Redesigning a nanobody against a PemK/MazF family toxin

A leucine in a loop, with a lysine right beside it, is the landmark of this site on a bacterial PemK/MazF family toxin from a type II toxin-antitoxin system. The strands that form the rest of the site offer a similar mixture of aliphatic and basic side chains. All structures and effects on binding here are computed, so they are plausible guesses rather than measurements.

The target sequence is MHSGEIVLVDLVQSDGKTKRRPALLLRQMPPFNDWLLCGVSTQLHQEVAGFDIPLSSGQAYFKETGLLKDSIIRLGFLAVLPSRQIIGKIGTVPSEVISLALERLSLHLKP

The starting nanobody is QVQLQESGGGLVQPGGSLRLSCAASGTDIKGDYMGWYRQAPGKERELVASIDSDDDGGYAESVEGRFTISRDNVKNTLYLQMNSLKPEDTAMYYCRDYVTQSWGQGTQVTVSS

Co-folded model of the target and the binder:
């Protein structure tokens, strides 16, 4: 598993229910190398402009994501999960997308 | 052992229809993310349809409106309904279960005048 993989995970939603959904692997976290990840959603109206990252079917790399619908990388939808809870890989994003995600998260955390 | 077995391919005229089946054994496919891929000679394998845990389908632009992915949990079988077939749809078609990381062996679809 590597940063930039899009994977299937079970994530707890705000209503307390668990839903299997795509997520972007961001970075392994100490001390156990669990994965920091963020949810990927097709609910485009939920995009926070300038923070969330759109995944558009018109982008050249979209076919590598394993997604077939326009989506959003929701950087506010975070979880840390052990590798055993990652169900399977569906695709990848370019390193530039990971760099952007980490930059935006870093800036947000350090106001 | 998890096995996926595709069937339903064949020779069809342009504008025709086929339904592909992917019968699963050794696992229950209910709620699994699954997909149909195709590979034409000399081309890379491409994703054409996917189904999520809620049975919502997604489609590549080249097949949107013509193909429909579905699943029968009683028969433990994934389907791809292909309508309005075109010569460019000619390919070997594979099913994949992302949860088990399994592939089928493929079924040939040939669309020829």
């Amino acid at each position: 598993m590597h940063s930039g993989e899009i994977v299937l995970v079970d994530l707890v939603q705000s209503d307390g229910k668990t839903k299997r959904r795509p997520a972007l692997l961001l970075r392994q976290m100490p001390p156990f190398n669990d994965w920091l990840l963020c949810g990927v959603s097709t609910q485009l109206h939920q995009e926070v402009a300038g923070f969330d990252i759109p995944l558009s079917s018109g982008q050249a790399y979209f076919k590598e994501t394993g997604l077939l619908k326009d989506s959003i990388i929701r950087l506010g939808f975070l979880a840390v999960l052990p590798s055993r809870q990652i169900i399977g890989k569906i695709g990848t994003v370019p390193s530039e997308v990971i760099s952007l995600a980490l930059e935006r998260l870093s800036l947000h955390l350090k106001p | 052992q998890v096995q996926l077995q595709e069937s339903g391919g064949g020779l069809v005229q342009p504008g025709g229809s086929l339904r592909l089946s992917c019968a699963a054994s050794g696992t229950d496919i209910k709620g699994d993310y699954m997909g149909w891929y195709r590979q034409a000679p000399g081309k890379e394998r491409e994703l054409v349809a996917s189904i999520d845990s809620d049975d919502d389908g997604g489609y590549a632009e080249s097949v949107e409106g013509r193909f429909t992915i579905s699943r029968d949990n009683v028969k433990n079988t994934l389907y791809l309904q292909m309508n309005s077939l075109k010569p460019e749809d000619t390919a070997m078609y594979y099913c994949r279960d992302y949860v088990t990381q399994s592939w089928g062996q493929g079924t040939q679809v040939t669309v020829s005048s």

Numbering is sequential along each chain, with no antibody scheme. Initially, the binder's Tyr33 in CDR1 lies against target Leu8 and Pro22, and its framework Leu47 covers target Gly66 and the landmark Leu68. Asp54 in CDR2 forms a salt bridge with target Lys19, while Tyr98 and Val99 in CDR3 rest on target Ile90 and Ile87, respectively. This is our first working design.

The first candidate is Arg96Gln in CDR3, where the arginine only grazes target Lys89. Incorporating it is predicted to reduce affinity. The nanobody no longer has a reliable placement, which so faint a contact does not explain.

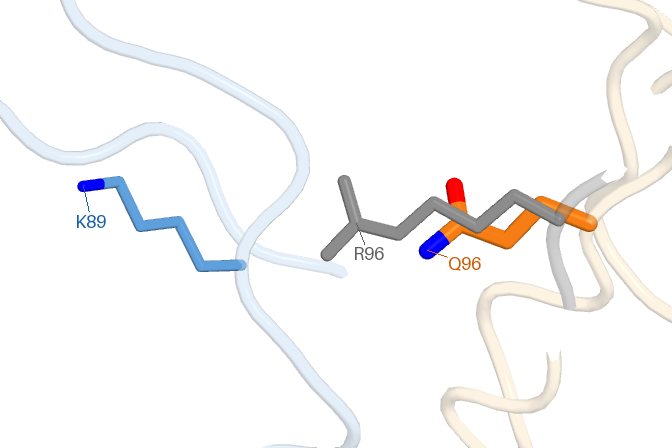
Arg96Gln is shown beside target Lys89, with the old side chain gray, the new one orange and target residues blue. These views use one predicted model apiece and draw its polar contacts as dashes; some don't hold up in repeat predictions, and the text doesn't count them.

Further along CDR3, Gln101Leu replaces an amide that brushes target Gly88 and Lys89. The mutation is expected to compromise affinity. No dependable complex emerges, perhaps because this peripheral position suits a polar side chain better than a greasy one.

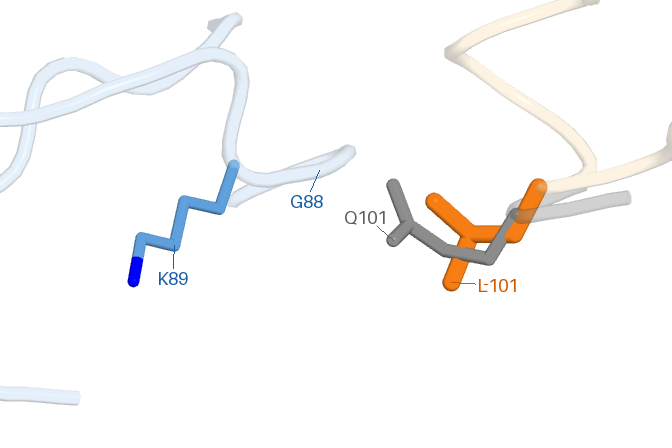
Gln101Leu is shown with target Gly88 and Lys89.

Next come Tyr33Leu, Ser53Asp, Asp54Glu and Tyr59Phe together. Tyr33 covers target Leu8 and Pro22, Asp54 pairs with target Lys19, and Ser53 and Tyr59 in CDR2 skim target Arg20 and Leu68, respectively. The prediction is that this is probably a worse binder. Its position is uncertain, and although losing the ring at 33 is a reasonable suspect, the changes cannot be separated.

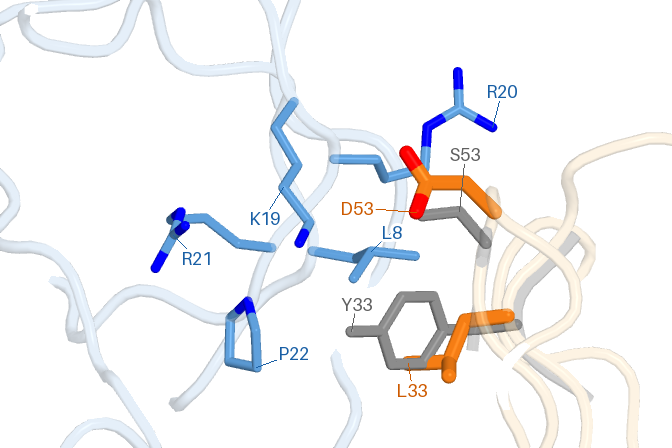
Tyr33Leu and Ser53Asp appear with target Leu8 and Lys19 through Pro22.

Gly58Phe puts a ring on a CDR2 glycine that just reaches target Leu68 and Lys69. Incorporating it lowers the computed affinity. There is no trustworthy pose to inspect, but a phenyl group may need more room than the target loop leaves.

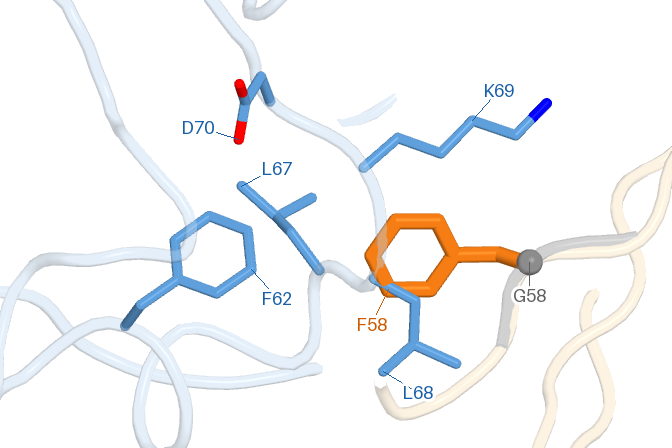
Gly58Phe is laid onto the earlier design's pose, near target Phe62 and Leu67 through Asp70.

Gly58Val tries a smaller, branched side chain at the same light contact with target Leu68 and Lys69. This mutation also compromises predicted affinity. The docking is again unresolved, possibly because branching so near the backbone crowds the loop or strains the binder.

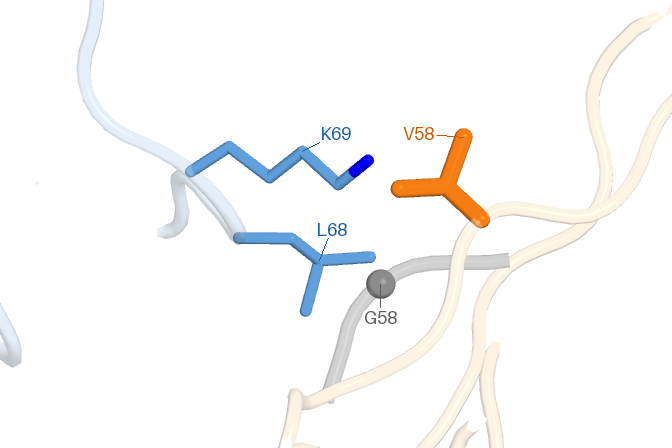
Gly58Val is shown with target Leu68 and Lys69.

Ser53Phe, Gly57Lys, Arg96Glu and Gln101Asn together alter marginal contacts: Ser53 with target Arg20, Gly57 with target Lys69, and the CDR3 pair around target Gly88 and Lys89. As modelled, this is probably a weaker binder. It finds no settled orientation. Placing a lysine near target Lys69 could be unfavorable, but no single change can be blamed, and the starting sequence remains the working design.

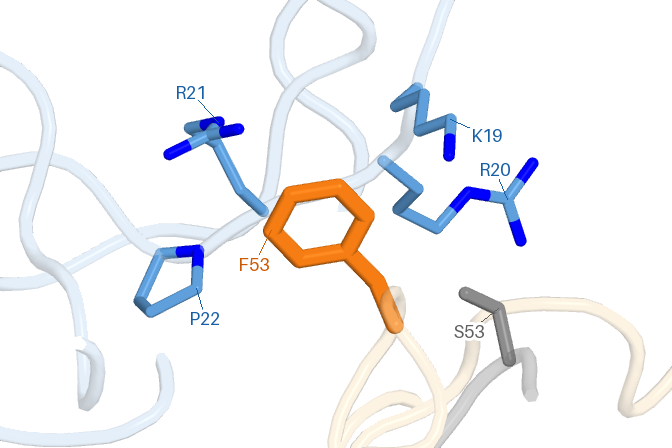
Ser53Phe appears beside target Lys19 through Pro22.

Ser50Asn lengthens a CDR2 side chain that scarcely reaches target Leu68. Incorporating it is predicted to boost affinity. The asparagine now rests against that leucine, suggesting that a little extra reach closes a gap, even with a polar group. This candidate becomes the working design.

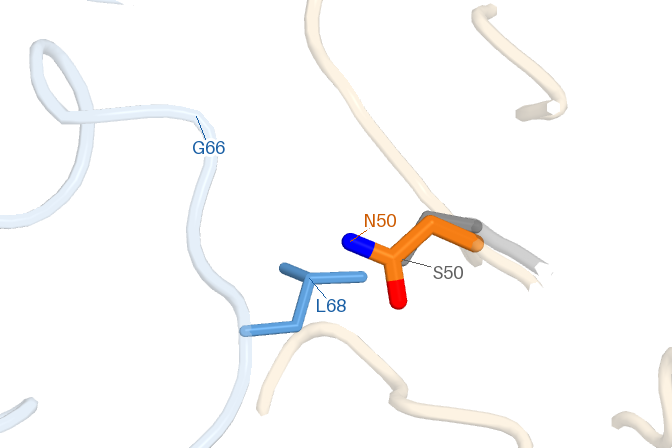
Ser50Asn is shown with target Gly66 and Leu68.

Asp54Leu exchanges the carboxylate paired with target Lys19 for a hydrocarbon of similar shape. The mutation severely compromises modelled affinity. The complex loses its definition, and since leucine cannot form a salt bridge, I infer that the charge pair helps anchor CDR2.

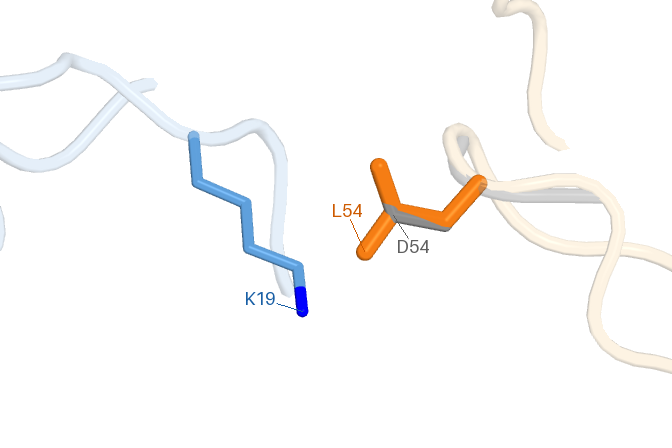
Asp54Leu is laid onto the earlier design's pose beside target Lys19.

Arg96Asn shortens and neutralizes a residue with no consistent target contact in the current working design. The prediction points to a far worse binder. No reliable pose remains, and the contacts offer no explanation. Given the glutamine result, the arginine may support the shape of CDR3.

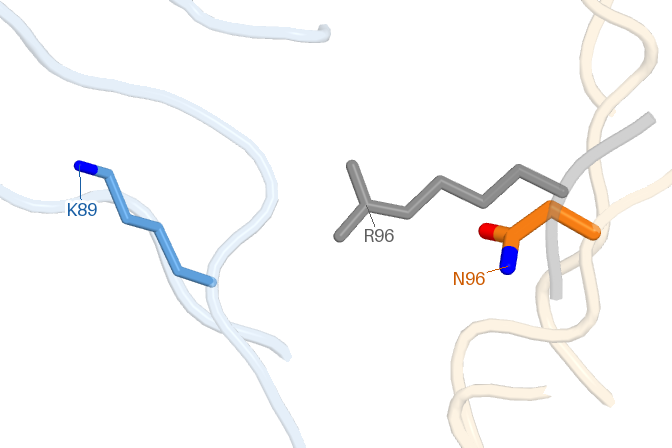
Arg96Asn is shown near target Lys89.

Tyr98Val trims the CDR3 ring that lies on target Ile90. Incorporating it is expected to leave affinity about the same. The valine sits against target Leu8 and Gly88, and binder Arg96 gains a hydrogen bond to the backbone of target Lys89. Meanwhile, binder Ser53 loses one that it makes to the backbone of target Arg20 in the working design. These effects may cancel, and the change is not adopted here.

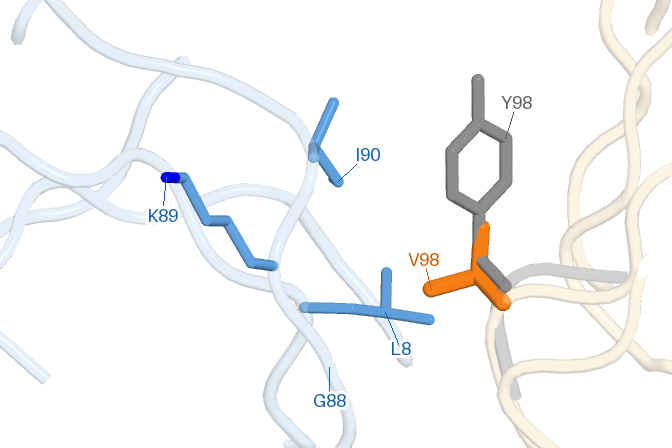
Tyr98Val appears among target Leu8, Gly88, Lys89 and Ile90.

Gln101Leu returns, now alongside Asn50, with the glutamine still skimming target Gly88 and Lys89. The mutation sharply compromises predicted affinity. Again the nanobody cannot be placed with confidence, so better packing in CDR2 apparently does not offset a leucine here.

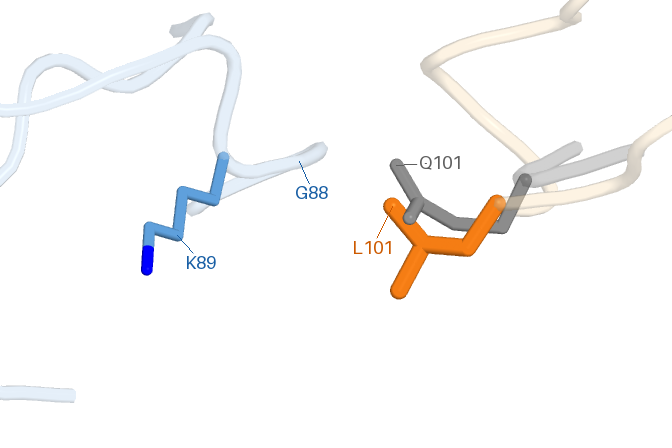
Gln101Leu is shown beside target Gly88 and Lys89.

Tyr33Gln substitutes a flexible amide for the ring covering target Leu8 and Pro22. By computation, this is probably a much poorer binder. Its pose is ill defined, as in the combination containing leucine at 33, which suggests that this nonpolar patch needs a broad aromatic face.

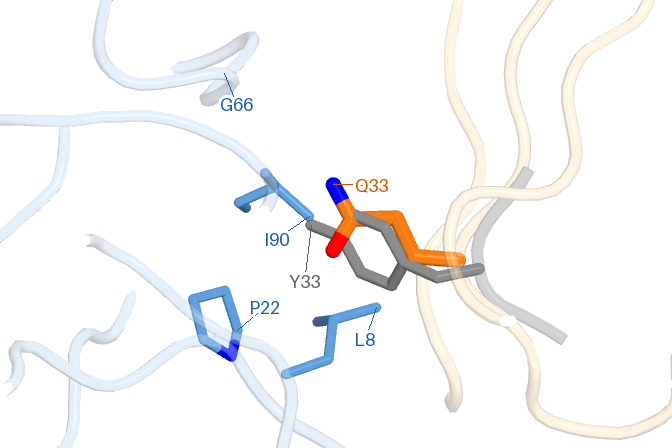
Tyr33Gln appears with target Leu8, Pro22, Gly66 and Ile90.

Another candidate combines Tyr33Trp, Gly58Ala, Tyr98Val and Gln101Ser. The two tyrosines cover target Leu8, Pro22 and Ile90, while Gly58 grazes target Leu68 and Lys69, and Gln101 grazes target Gly88 and Lys89. Incorporating the set is predicted to raise affinity, and all four changes enter the working design.

Trp33 keeps the contacts with target Leu8 and Pro22, Ala58 settles against target Leu68 and Lys69, and Val98 meets target Leu8, Gly88 and Ile90. Ser101 has no regular partner. Binder Arg96 gains the hydrogen bond to target Lys89, while those from binder Ser53 to target Arg20 and from the binder's Gly57 backbone to target Lys69 disappear. The larger ring and added methyl plausibly improve the fit, but only Tyr98Val has been tested alone, and it looks neutral.

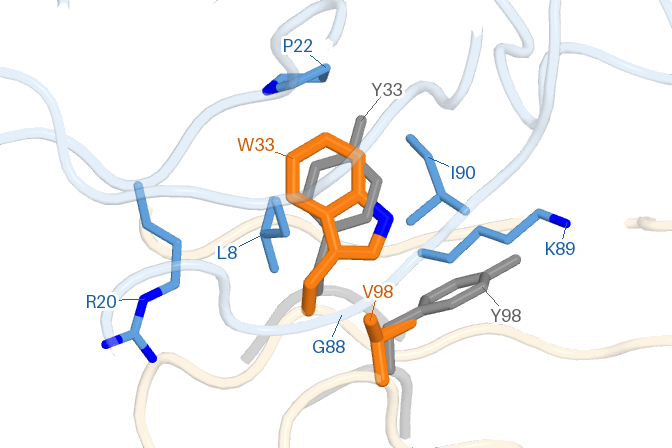
Tyr98Val and Tyr33Trp are shown with target Leu8, Arg20, Pro22 and Gly88 through Ile90.

Tyr59Gly removes a CDR2 ring that makes only glancing contact with target Leu68. The mutation boosts computed affinity and is carried forward. The glycine hardly touches that leucine either, but binder Trp33 now also reaches target Ile90. Removing the bulk may let the interface settle, so the benefit is probably indirect.

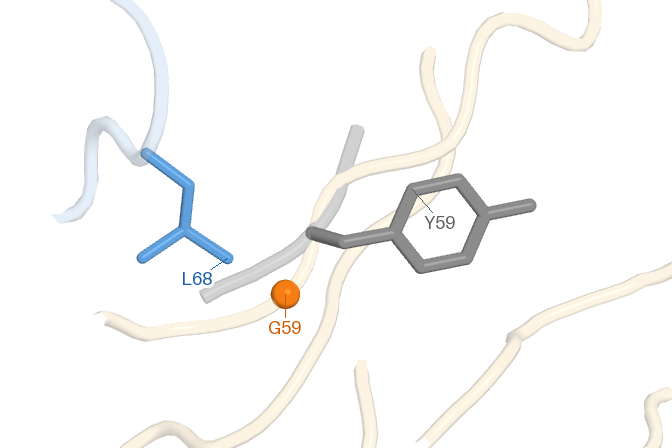
Tyr59Gly is shown beside target Leu68.

Ala58Glu introduces an acid where a methyl group rests on target Leu68 and Lys69. The modelled result is probably a worse binder. Glutamate keeps both contacts but forms no salt bridge with the lysine, and binder Trp33 loses target Ile90. The longer side chain may nudge the binder out of position, consistent with the earlier phenylalanine and valine results.

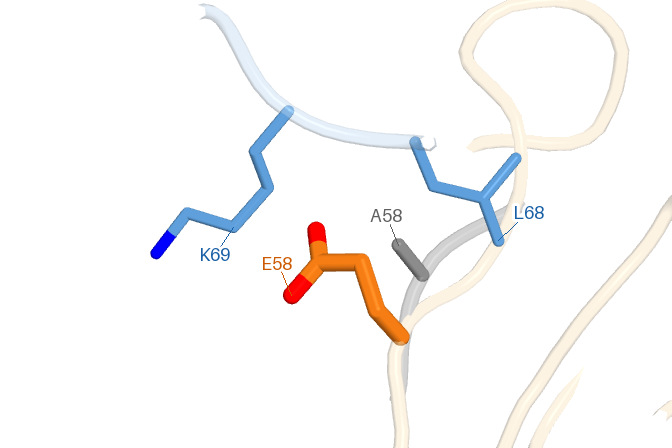
Ala58Glu appears with target Leu68 and Lys69.

Ser53Thr adds a methyl to a serine that, in the current working design, again hydrogen bonds to the backbone of target Arg20. Incorporating it is expected to improve affinity, and it joins the working design. Threonine preserves the bond and also leans on the arginine, while binder Trp33 picks up target Leu67. The likely advantage is extra packing without sacrificing the hydroxyl.

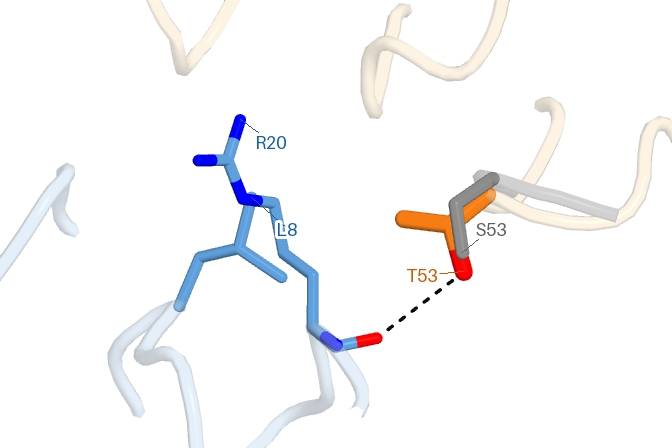
Ser53Thr is shown with target Leu8 and Arg20.

Thr53Tyr, Asp54Glu, Asp56Glu and Val98Trp enlarge four side chains at once. Thr53 holds target Arg20, Asp54 and Asp56 form salt bridges with target Lys19 and Lys69, respectively, and Val98 contacts target Leu8 and Gly88. These mutations greatly compromise predicted affinity. No convincing pose survives. Crowding seems likely, since the charges are preserved, though I cannot assign it to one residue.

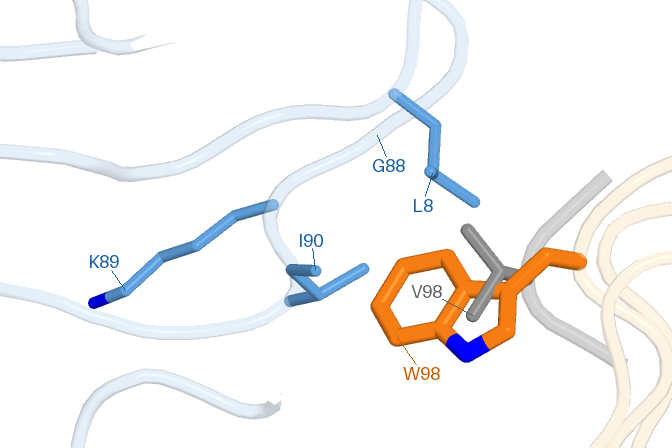
Val98Trp appears among target Leu8, Gly88, Lys89 and Ile90.

Trp33Tyr, Asn50Ser, Thr53Asp and Ser101Asp also come together. Trp33 spans target Leu8, Pro22, Leu67 and Ile90, and Asn50 lies on target Leu68 and by now hydrogen bonds to the backbone of target Gly66. Thr53 engages target Arg20, and Ser101 is essentially free. This is predicted to be a far worse binder. Tyr33 retains only target Leu8, while Ser50 and Asp53 lose the hydrogen bonds and merely brush their partners. Binder Val98 gains target Ile90, but that apparently cannot make up for losses across CDR1 and CDR2.

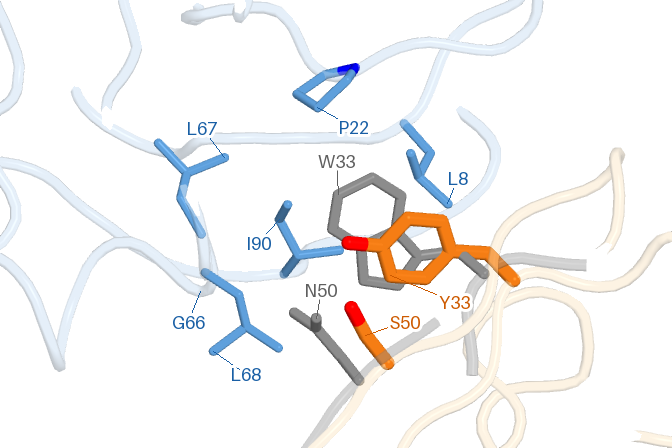
Trp33Tyr and Asn50Ser are shown with target Leu8, Pro22, Gly66 through Leu68, and Ile90.

Ala58Ser adds a hydroxyl to the methyl lying against target Leu68 and Lys69. Incorporating it leaves computed affinity essentially unchanged. Serine makes the same contacts, presumably because it is still small enough to fit, and the working design keeps alanine.

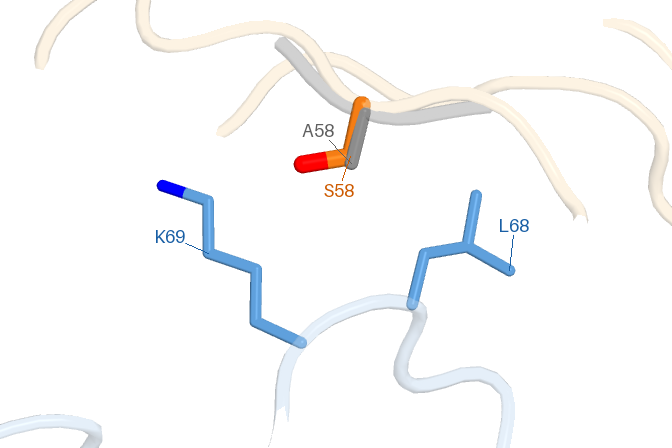
Ala58Ser appears beside target Leu68 and Lys69.

The best design therefore carries Tyr33Trp, Ser50Asn, Ser53Thr, Gly58Ala, Tyr59Gly, Tyr98Val and Gln101Ser. It is predicted to bind far better than the start, with a confidently modelled interface.

Its sequence is QVQLQESGGGLVQPGGSLRLSCAASGTDIKGDWMGWYRQAPGKERELVANIDTDDDGAGAESVEGRFTISRDNVKNTLYLQMNSLKPEDTAMYYCRDVVTSSWGQGTQVTVSS

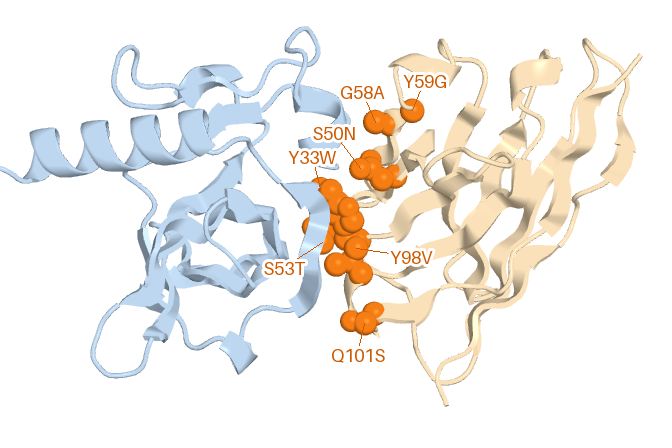
The whole final complex is shown with the target pale blue, the binder pale orange and side chains that differ from the start as orange spheres.

For this target, the predictions favor a broad aromatic residue at binder position 33, with tryptophan spanning target Leu8, Pro22, Leu67 and Ile90. Aliphatic residues extend that packing, with binder Leu47 on the target loop and Val98 and Val99 on the strands. Compact polar side chains do well where they can both pack and bond to the target backbone, as Asn50 and Thr53 do. The preferred design also keeps Asp54 and Asp56 opposite target Lys19 and Lys69, and Arg96 at the backbone of target Lys89. Beside target Leu68, small residues are favored: alanine or serine at 58 and glycine at 59.

The predictions argue against losing the ring at 33, the acid at 54 or the arginine at 96, and against a long or branched residue at 58 or leucine at 101. Although the site is rich in basic residues, no candidate that adds an acid improves predicted binding, so close fit appears to matter more than extra negative charge.